The target is the WH1 domain of human Protein enabled homolog, a module that recognizes proline-rich peptides. The site lies across several beta strands and their neighboring loops, where exposed aromatic side chains sit among polar groups.

Target sequence: MSEQSICQARAAVMVYDDANKKWVPAGGSTGFSRVHIYHHTGNNTFRVVGRKIQDHQVVINCAIPKGLKYNQATQTFHQWRDARQVYGLNFGSKEDANVFASAMMHALEVL

The binder is a 73-residue miniprotein that meets this site with two helices.

Starting binder sequence: QLTEEQKELLRNMRDNLAEFAEIIAEAKAEEEEGGGEGKEERRRKRRELLREYRQQKELFKYMVRQMRRENRQ

Backbone model:
Amino acid sequence: MSEQSICQARAAVMVYDDANKKWVPAGGSTGFSRVHIYHHTGNNTFRVVGRKIQDHQVVINCAIPKGLKYNQATQTFHQWRDARQVYGLNFGSKEDANVFASAMMHALEVL
Amino acid sequence: QLTEEQKELLRNMRDNLAEFAEIIAEAKAEEEEGGGEGKEERRRKRRELLREYRQQKELFKYMVRQMRRENRQ
Repeated sequence: MSEQSICQARAAVMVYDDANKKWVPAGGSTGFSRVHIYHHTGNNTFRVVGRKIQDHQVVINCAIPKGLKYNQATQTFHQWRDARQVYGLNFGSKEDANVFASAMMHALEVL
Repeated sequence: QLTEEQKELLRNMRDNLAEFAEIIAEAKAEEEEGGGEGKEERRRKRRELLREYRQQKELFKYMVRQMRRENRQ
């Protein structure tokens, strides 16, 4: 296997709508997703992939570049941006948020 | 009617808003006590927190409307 999940957490995935200056649910519907960080061990890259728990729709699939600024705005709402979008995660618990943030910090340290 | 999952998400979001309010109150107290060095940085931090708080309030309202819309289908 070339990709390996290094964490999973329950979160509602949001993207920022620049035109309307507001957050909206990624993929167009509300609800929790199971969000992973995958590590491609062959080339040492990481990406965030989340699927809606209810219908398995992929609502986030973004690379984690070196130097990403990961903002823990509250204990259970974290956010970051890439060239295309601003992403937000509303975690289902502080435990999920801590697990995900620890994995993200690890990825950013070893990139 | 909202599902139990939807209620759970909204409760988490409401708790986030309460946490923002606490952080903002702390930032305001630091701004008032810390005159002189770093004063402008503390004001900028407080203003940034206020902007995010307002965005989270609007997100909460939007999520309630969207959940109700989804449940009518």

All structures and outcomes here are computed predictions, not laboratory measurements. Each mutant is made from the running best, initially the starting binder, and compared with it. Changes always name binder residues.

M63L alters a helix 2 methionine that rests against the target's M14, P25 and T30. The mutant comes out far behind in the prediction, with no reliable placement on the target. Branched leucine may lack the reach and flexibility that this spot needs.

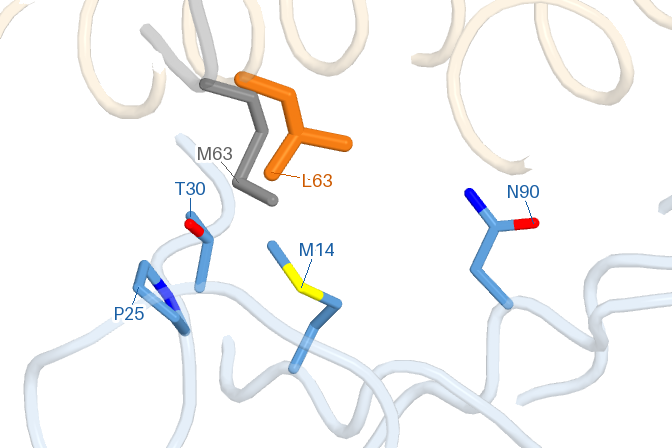
M63L beside target M14, P25, T30 and N90, with the old side chain gray, the new one orange and target residues blue. The close-ups each come from a single predicted structure, whose polar contacts are dashed; the text goes by what most predictions agree on, which may be fewer bonds.

Q56V replaces a helix 2 glutamine lying against target F77. It is predicted to destabilize the complex severely. The binder's position becomes uncertain, so we can only infer that valine is too short to cover the ring well.

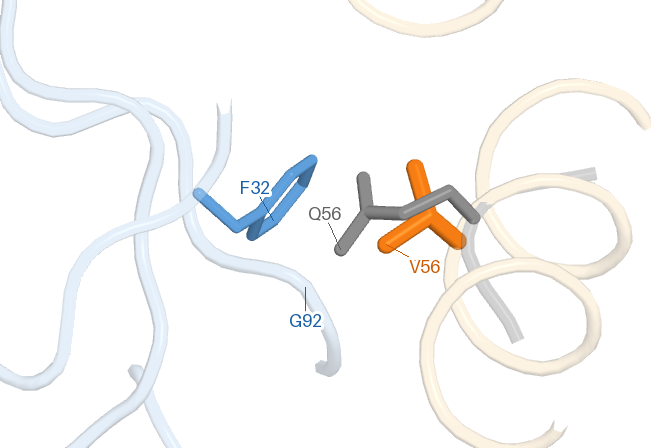
Q56V with target F32 and G92, the old binder overlaid on the new pose.

On helix 1, N16S shortens an asparagine that hydrogen bonds to target T74, T76 and N90. In the prediction it falls far behind, and no dependable arrangement emerges. A small hydroxyl probably cannot bridge the partners that the amide reaches.

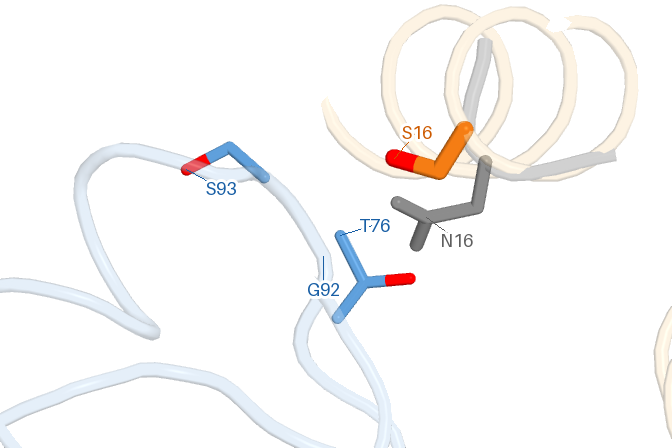
N16S with target T76, G92 and S93, the old binder overlaid on the new pose.

One turn earlier, N12H puts a ring in place of an asparagine that hydrogen bonds to the backbone of target F91 and G92. Strong destabilization is predicted. The binder has no trustworthy pose, perhaps because histidine neither preserves those bonds nor fits the space.

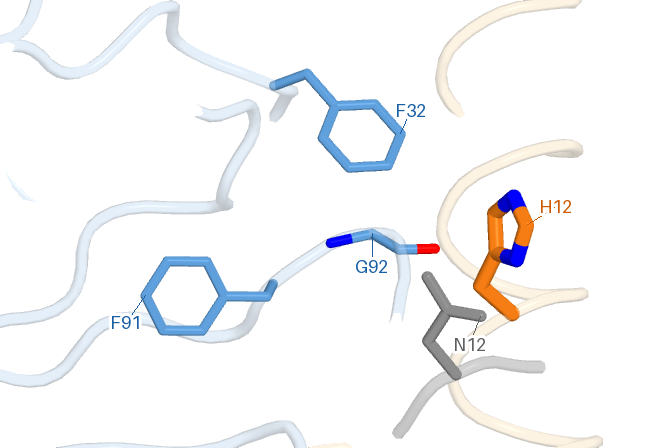
N12H beside target F32, F91 and G92.

Q56R+L59Y enlarges both the glutamine on target F77 and a leucine on target M14 and W23. The pair comes out far behind in the prediction and cannot be placed with confidence. Crowding is plausible, but either change could be responsible.

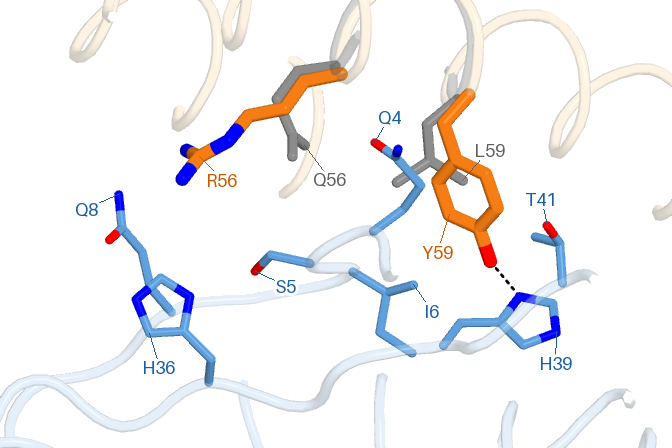
Q56R+L59Y with target Q4, S5, I6, Q8, H36, H39 and T41, the old binder overlaid on the new pose.

K45R keeps the positive charge at a helix 2 position with no lasting target contact. It is predicted to destabilize the complex. Arginine also stays off the target, while elsewhere binder E5 loses target F32, binder Q66 loses its bond to target G28, and helix 1 gains packing on target G31 and G92. Local contacts do not explain these shifts.

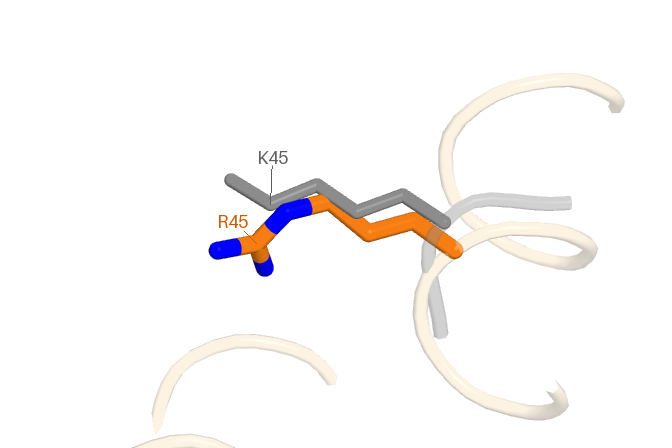
K45R, with no target residue near enough to draw.

N12I offers a branched hydrocarbon where asparagine bonds to the backbone of target F91 and G92. This mutant comes out far ahead in the prediction and becomes the running best. Isoleucine gives up the hydrogen bonds and settles against target F32 and G92. Set beside N12H, this suggests that the spot rewards aliphatic packing rather than bulk alone. Interface hydrogen bonds can be worth little, since they replace bonds to water.

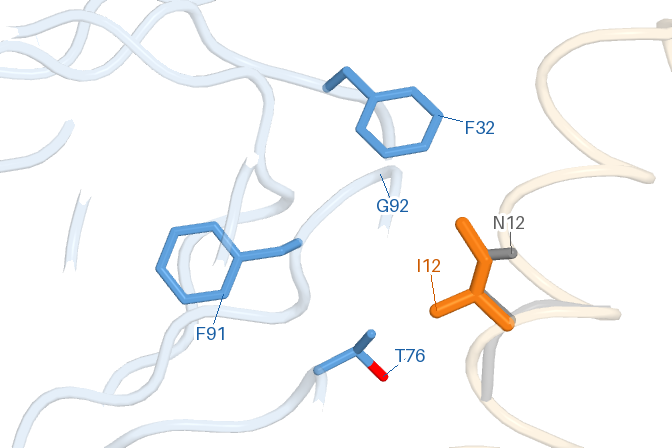
N12I beside target F32, T76, F91 and G92.

Further along helix 1, I23Q replaces an isoleucine that only grazes target A73. The change is predicted to stabilize the complex and is carried forward with N12I. Glutamine hydrogen bonds to the backbone of target A73, so its longer, polar side chain seems to suit a place where isoleucine finds little to cover.

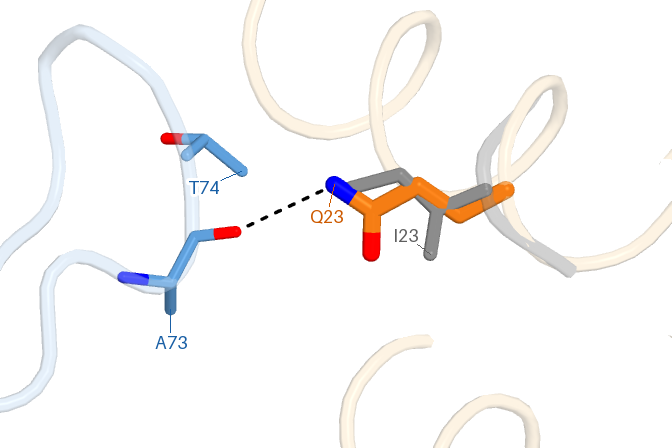
I23Q beside target A73 and T74.

F20L+L59S shrinks a phenylalanine touching target A73 and T74, along with the leucine on target M14 and W23. The pair comes out slightly ahead in the prediction, and both changes join the running best. Binder L20 retains target T74, while binder S59 touches target W23 and hydrogen bonds to its backbone. Binder E5 and E8 also gain contacts with target F32, and binder E52 bonds to target W23. These additions may offset the lost packing, but neither change can take the credit alone.

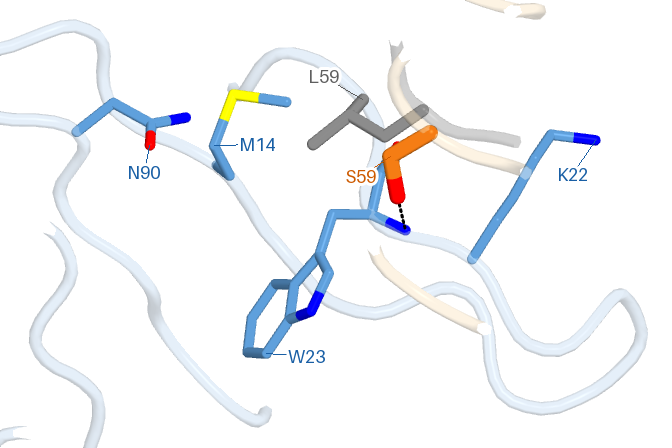
L59S beside target M14, K22, W23 and N90.

Q56I makes the glutamine on target F77 nonpolar. The prediction is about level, and the change is not kept. Isoleucine still lies on the ring, though binder E8 loses target R10 and F32, and binder E52 loses target W23. In this background, the amide appears dispensable.

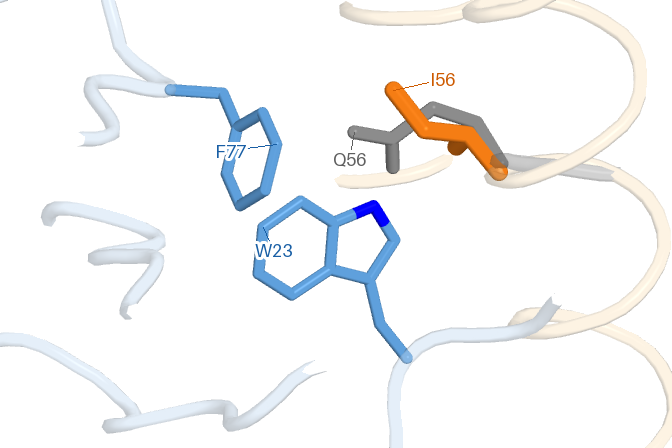
Q56I beside target W23 and F77.

E8Y replaces a helix 1 glutamate that forms a salt bridge with target R10 and leans on target F32. Predicted stability hardly moves, so glutamate stays. Tyrosine covers target F32 and G92 and bonds to the latter's backbone, while binder E5 and E52 lose bonds to target F32 and Q79, respectively. The new contacts may roughly repay these losses and the missing salt bridge.

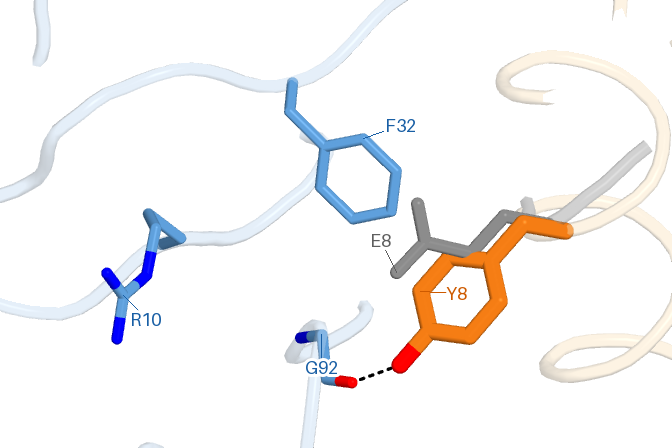
E8Y beside target R10, F32 and G92.

On helix 2, R47E+E52G reverses a charge with no regular target partner and removes a glutamate that hydrogen bonds to target W23 and Q79. The mutant roughly ties in the prediction and is set aside. Neither new residue engages the target, and binder R65 no longer sits near the similarly charged target K22. Either the glutamate's bonds matter little or other effects compensate.

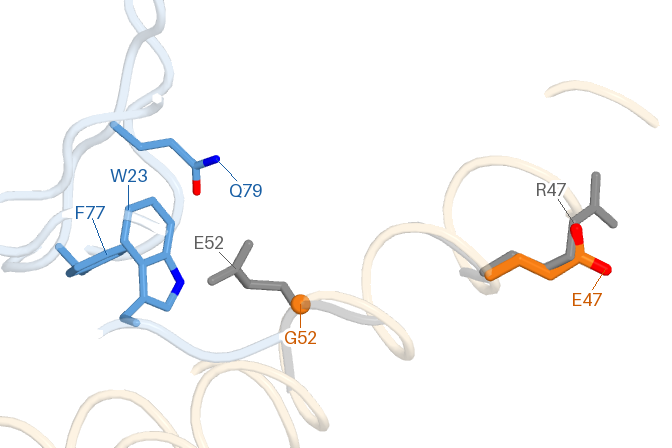
R47E+E52G with target W23, F77 and Q79.

Q56V+Y62Q changes the glutamine on target F77 and a tyrosine spread over target K22, V24 and P25. Together they come out behind in the prediction. Valine merely brushes target W23 and F77, and the new glutamine keeps only target K22. Among other shifts, the salt bridge to target R10 passes from binder E8 to E5. Thinner packing is a likely cause, consistent with Q56V alone, though the two effects are not separated here.

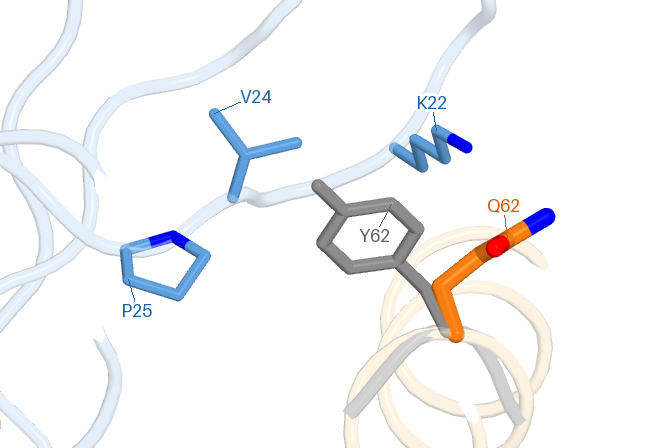
Y62Q beside target K22, V24 and P25.

E58T removes a helix 2 charge that only skims target K21 and K22. The predicted result is essentially unchanged, and the running best stands. Threonine rests on target K22 and binder L9 reaches target N90, but binder Y62 slips off target P25, which looks like an even trade.

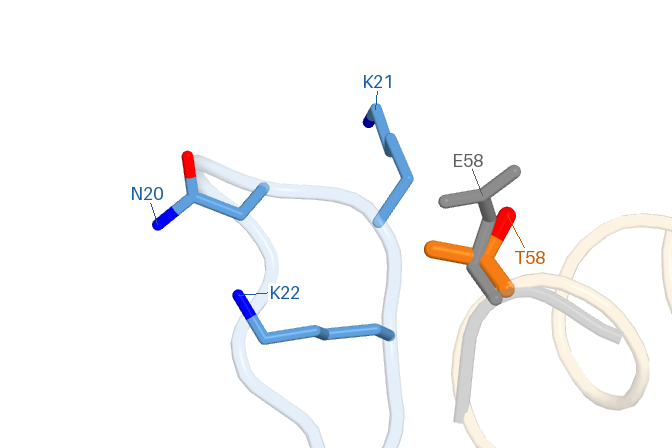
E58T beside target N20, K21 and K22.

A29R puts a long, charged side chain on helix 1 where alanine has no persistent target contact. It comes out about even in the prediction and is not retained. Arginine finds no partner either, which probably explains the indifference.

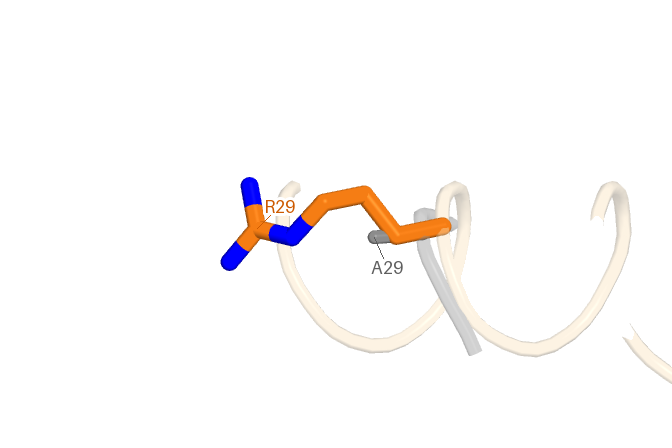
A29R, with no target residue near enough to draw.

Q6R+E52L changes a helix 1 glutamine at the fringe of target T30 and the glutamate bonded to target W23 and Q79. The combination is predicted to destabilize the complex. Arginine remains marginal, and leucine makes only glancing contact with target N71, A73 and Q79. Helix 1 gains some packing, but binder Q55, Y62 and M63 lose contacts with target Y16, P25 and M14, respectively. Because the mutant containing E52G is tolerated, losing the glutamate's bonds seems an insufficient explanation; either new side chain might disturb the seating of helix 2.

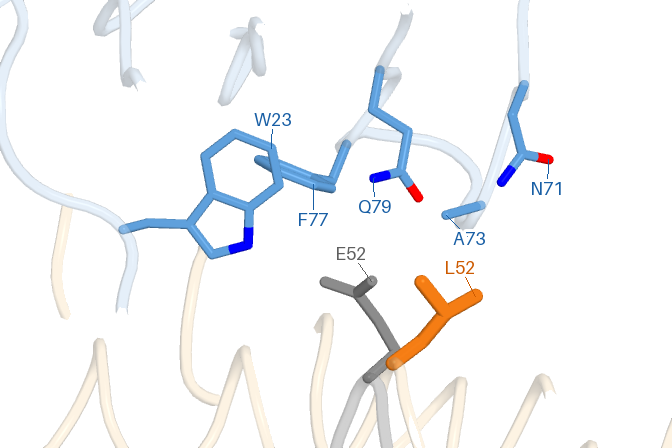
E52L beside target W23, N71, A73, F77 and Q79.

Y62N puts a small amide in place of the ring over target K22, V24 and P25. The prediction shows no clear difference, so tyrosine remains. Asparagine touches and hydrogen bonds to target K22, while binder Q66 picks up target P25, possibly making up for the ring.

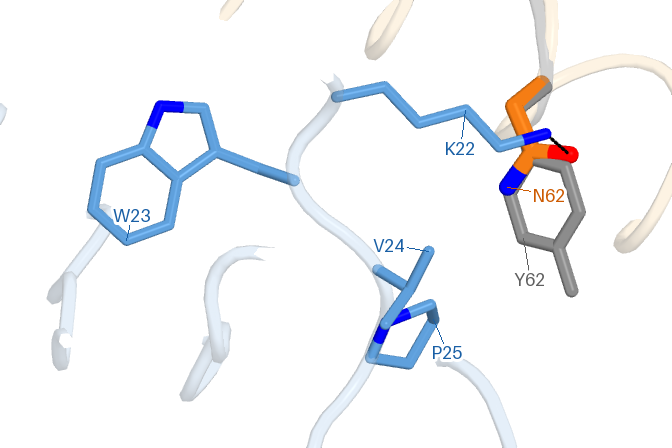
Y62N beside target K22, W23, V24 and P25.

The best design overall carries N12I+F20L+I23Q+L59S. It comes out far ahead of the start in the prediction, with a confidently modelled interface.

Final binder sequence: QLTEEQKELLRIMRDNLAELAEQIAEAKAEEEEGGGEGKEERRRKRRELLREYRQQKESFKYMVRQMRRENRQ

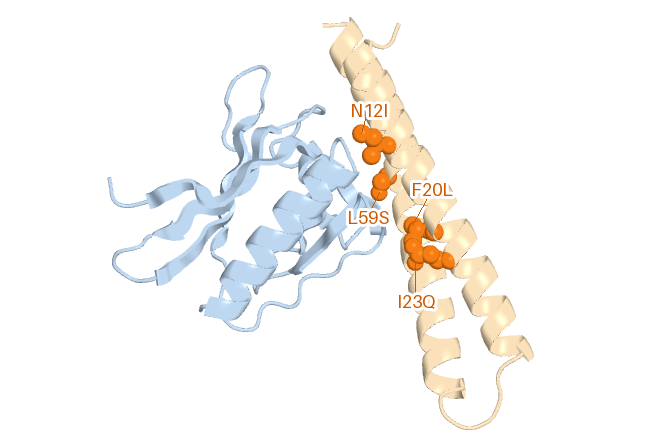
The final complex, with the target pale blue, the binder pale orange and the side chains changed from the start as orange spheres.

On binder helix 1, the predictions favor an aliphatic side chain at position 12, where isoleucine against target F32 and G92 gives the largest gain. They also favor amides that reach polar partners: asparagine at 16 for target T74, T76 and N90, and glutamine at 23 for the backbone of target A73. On helix 2, they favor flexible methionine at 63, among target M14, P25 and T30, and a side chain at 56 that covers target F77, as glutamine or isoleucine does. Serine at 59, bonded to the backbone of target W23, is slightly favored when paired with leucine at 20.

Binder positions 8, 29, 58 and 62 each tolerate a quite different side chain. The predictions argue against histidine at 12, serine at 16, valine at 56, leucine at 63 and, for unclear reasons, arginine at 45, as well as the pairs Q56R+L59Y and Q6R+E52L.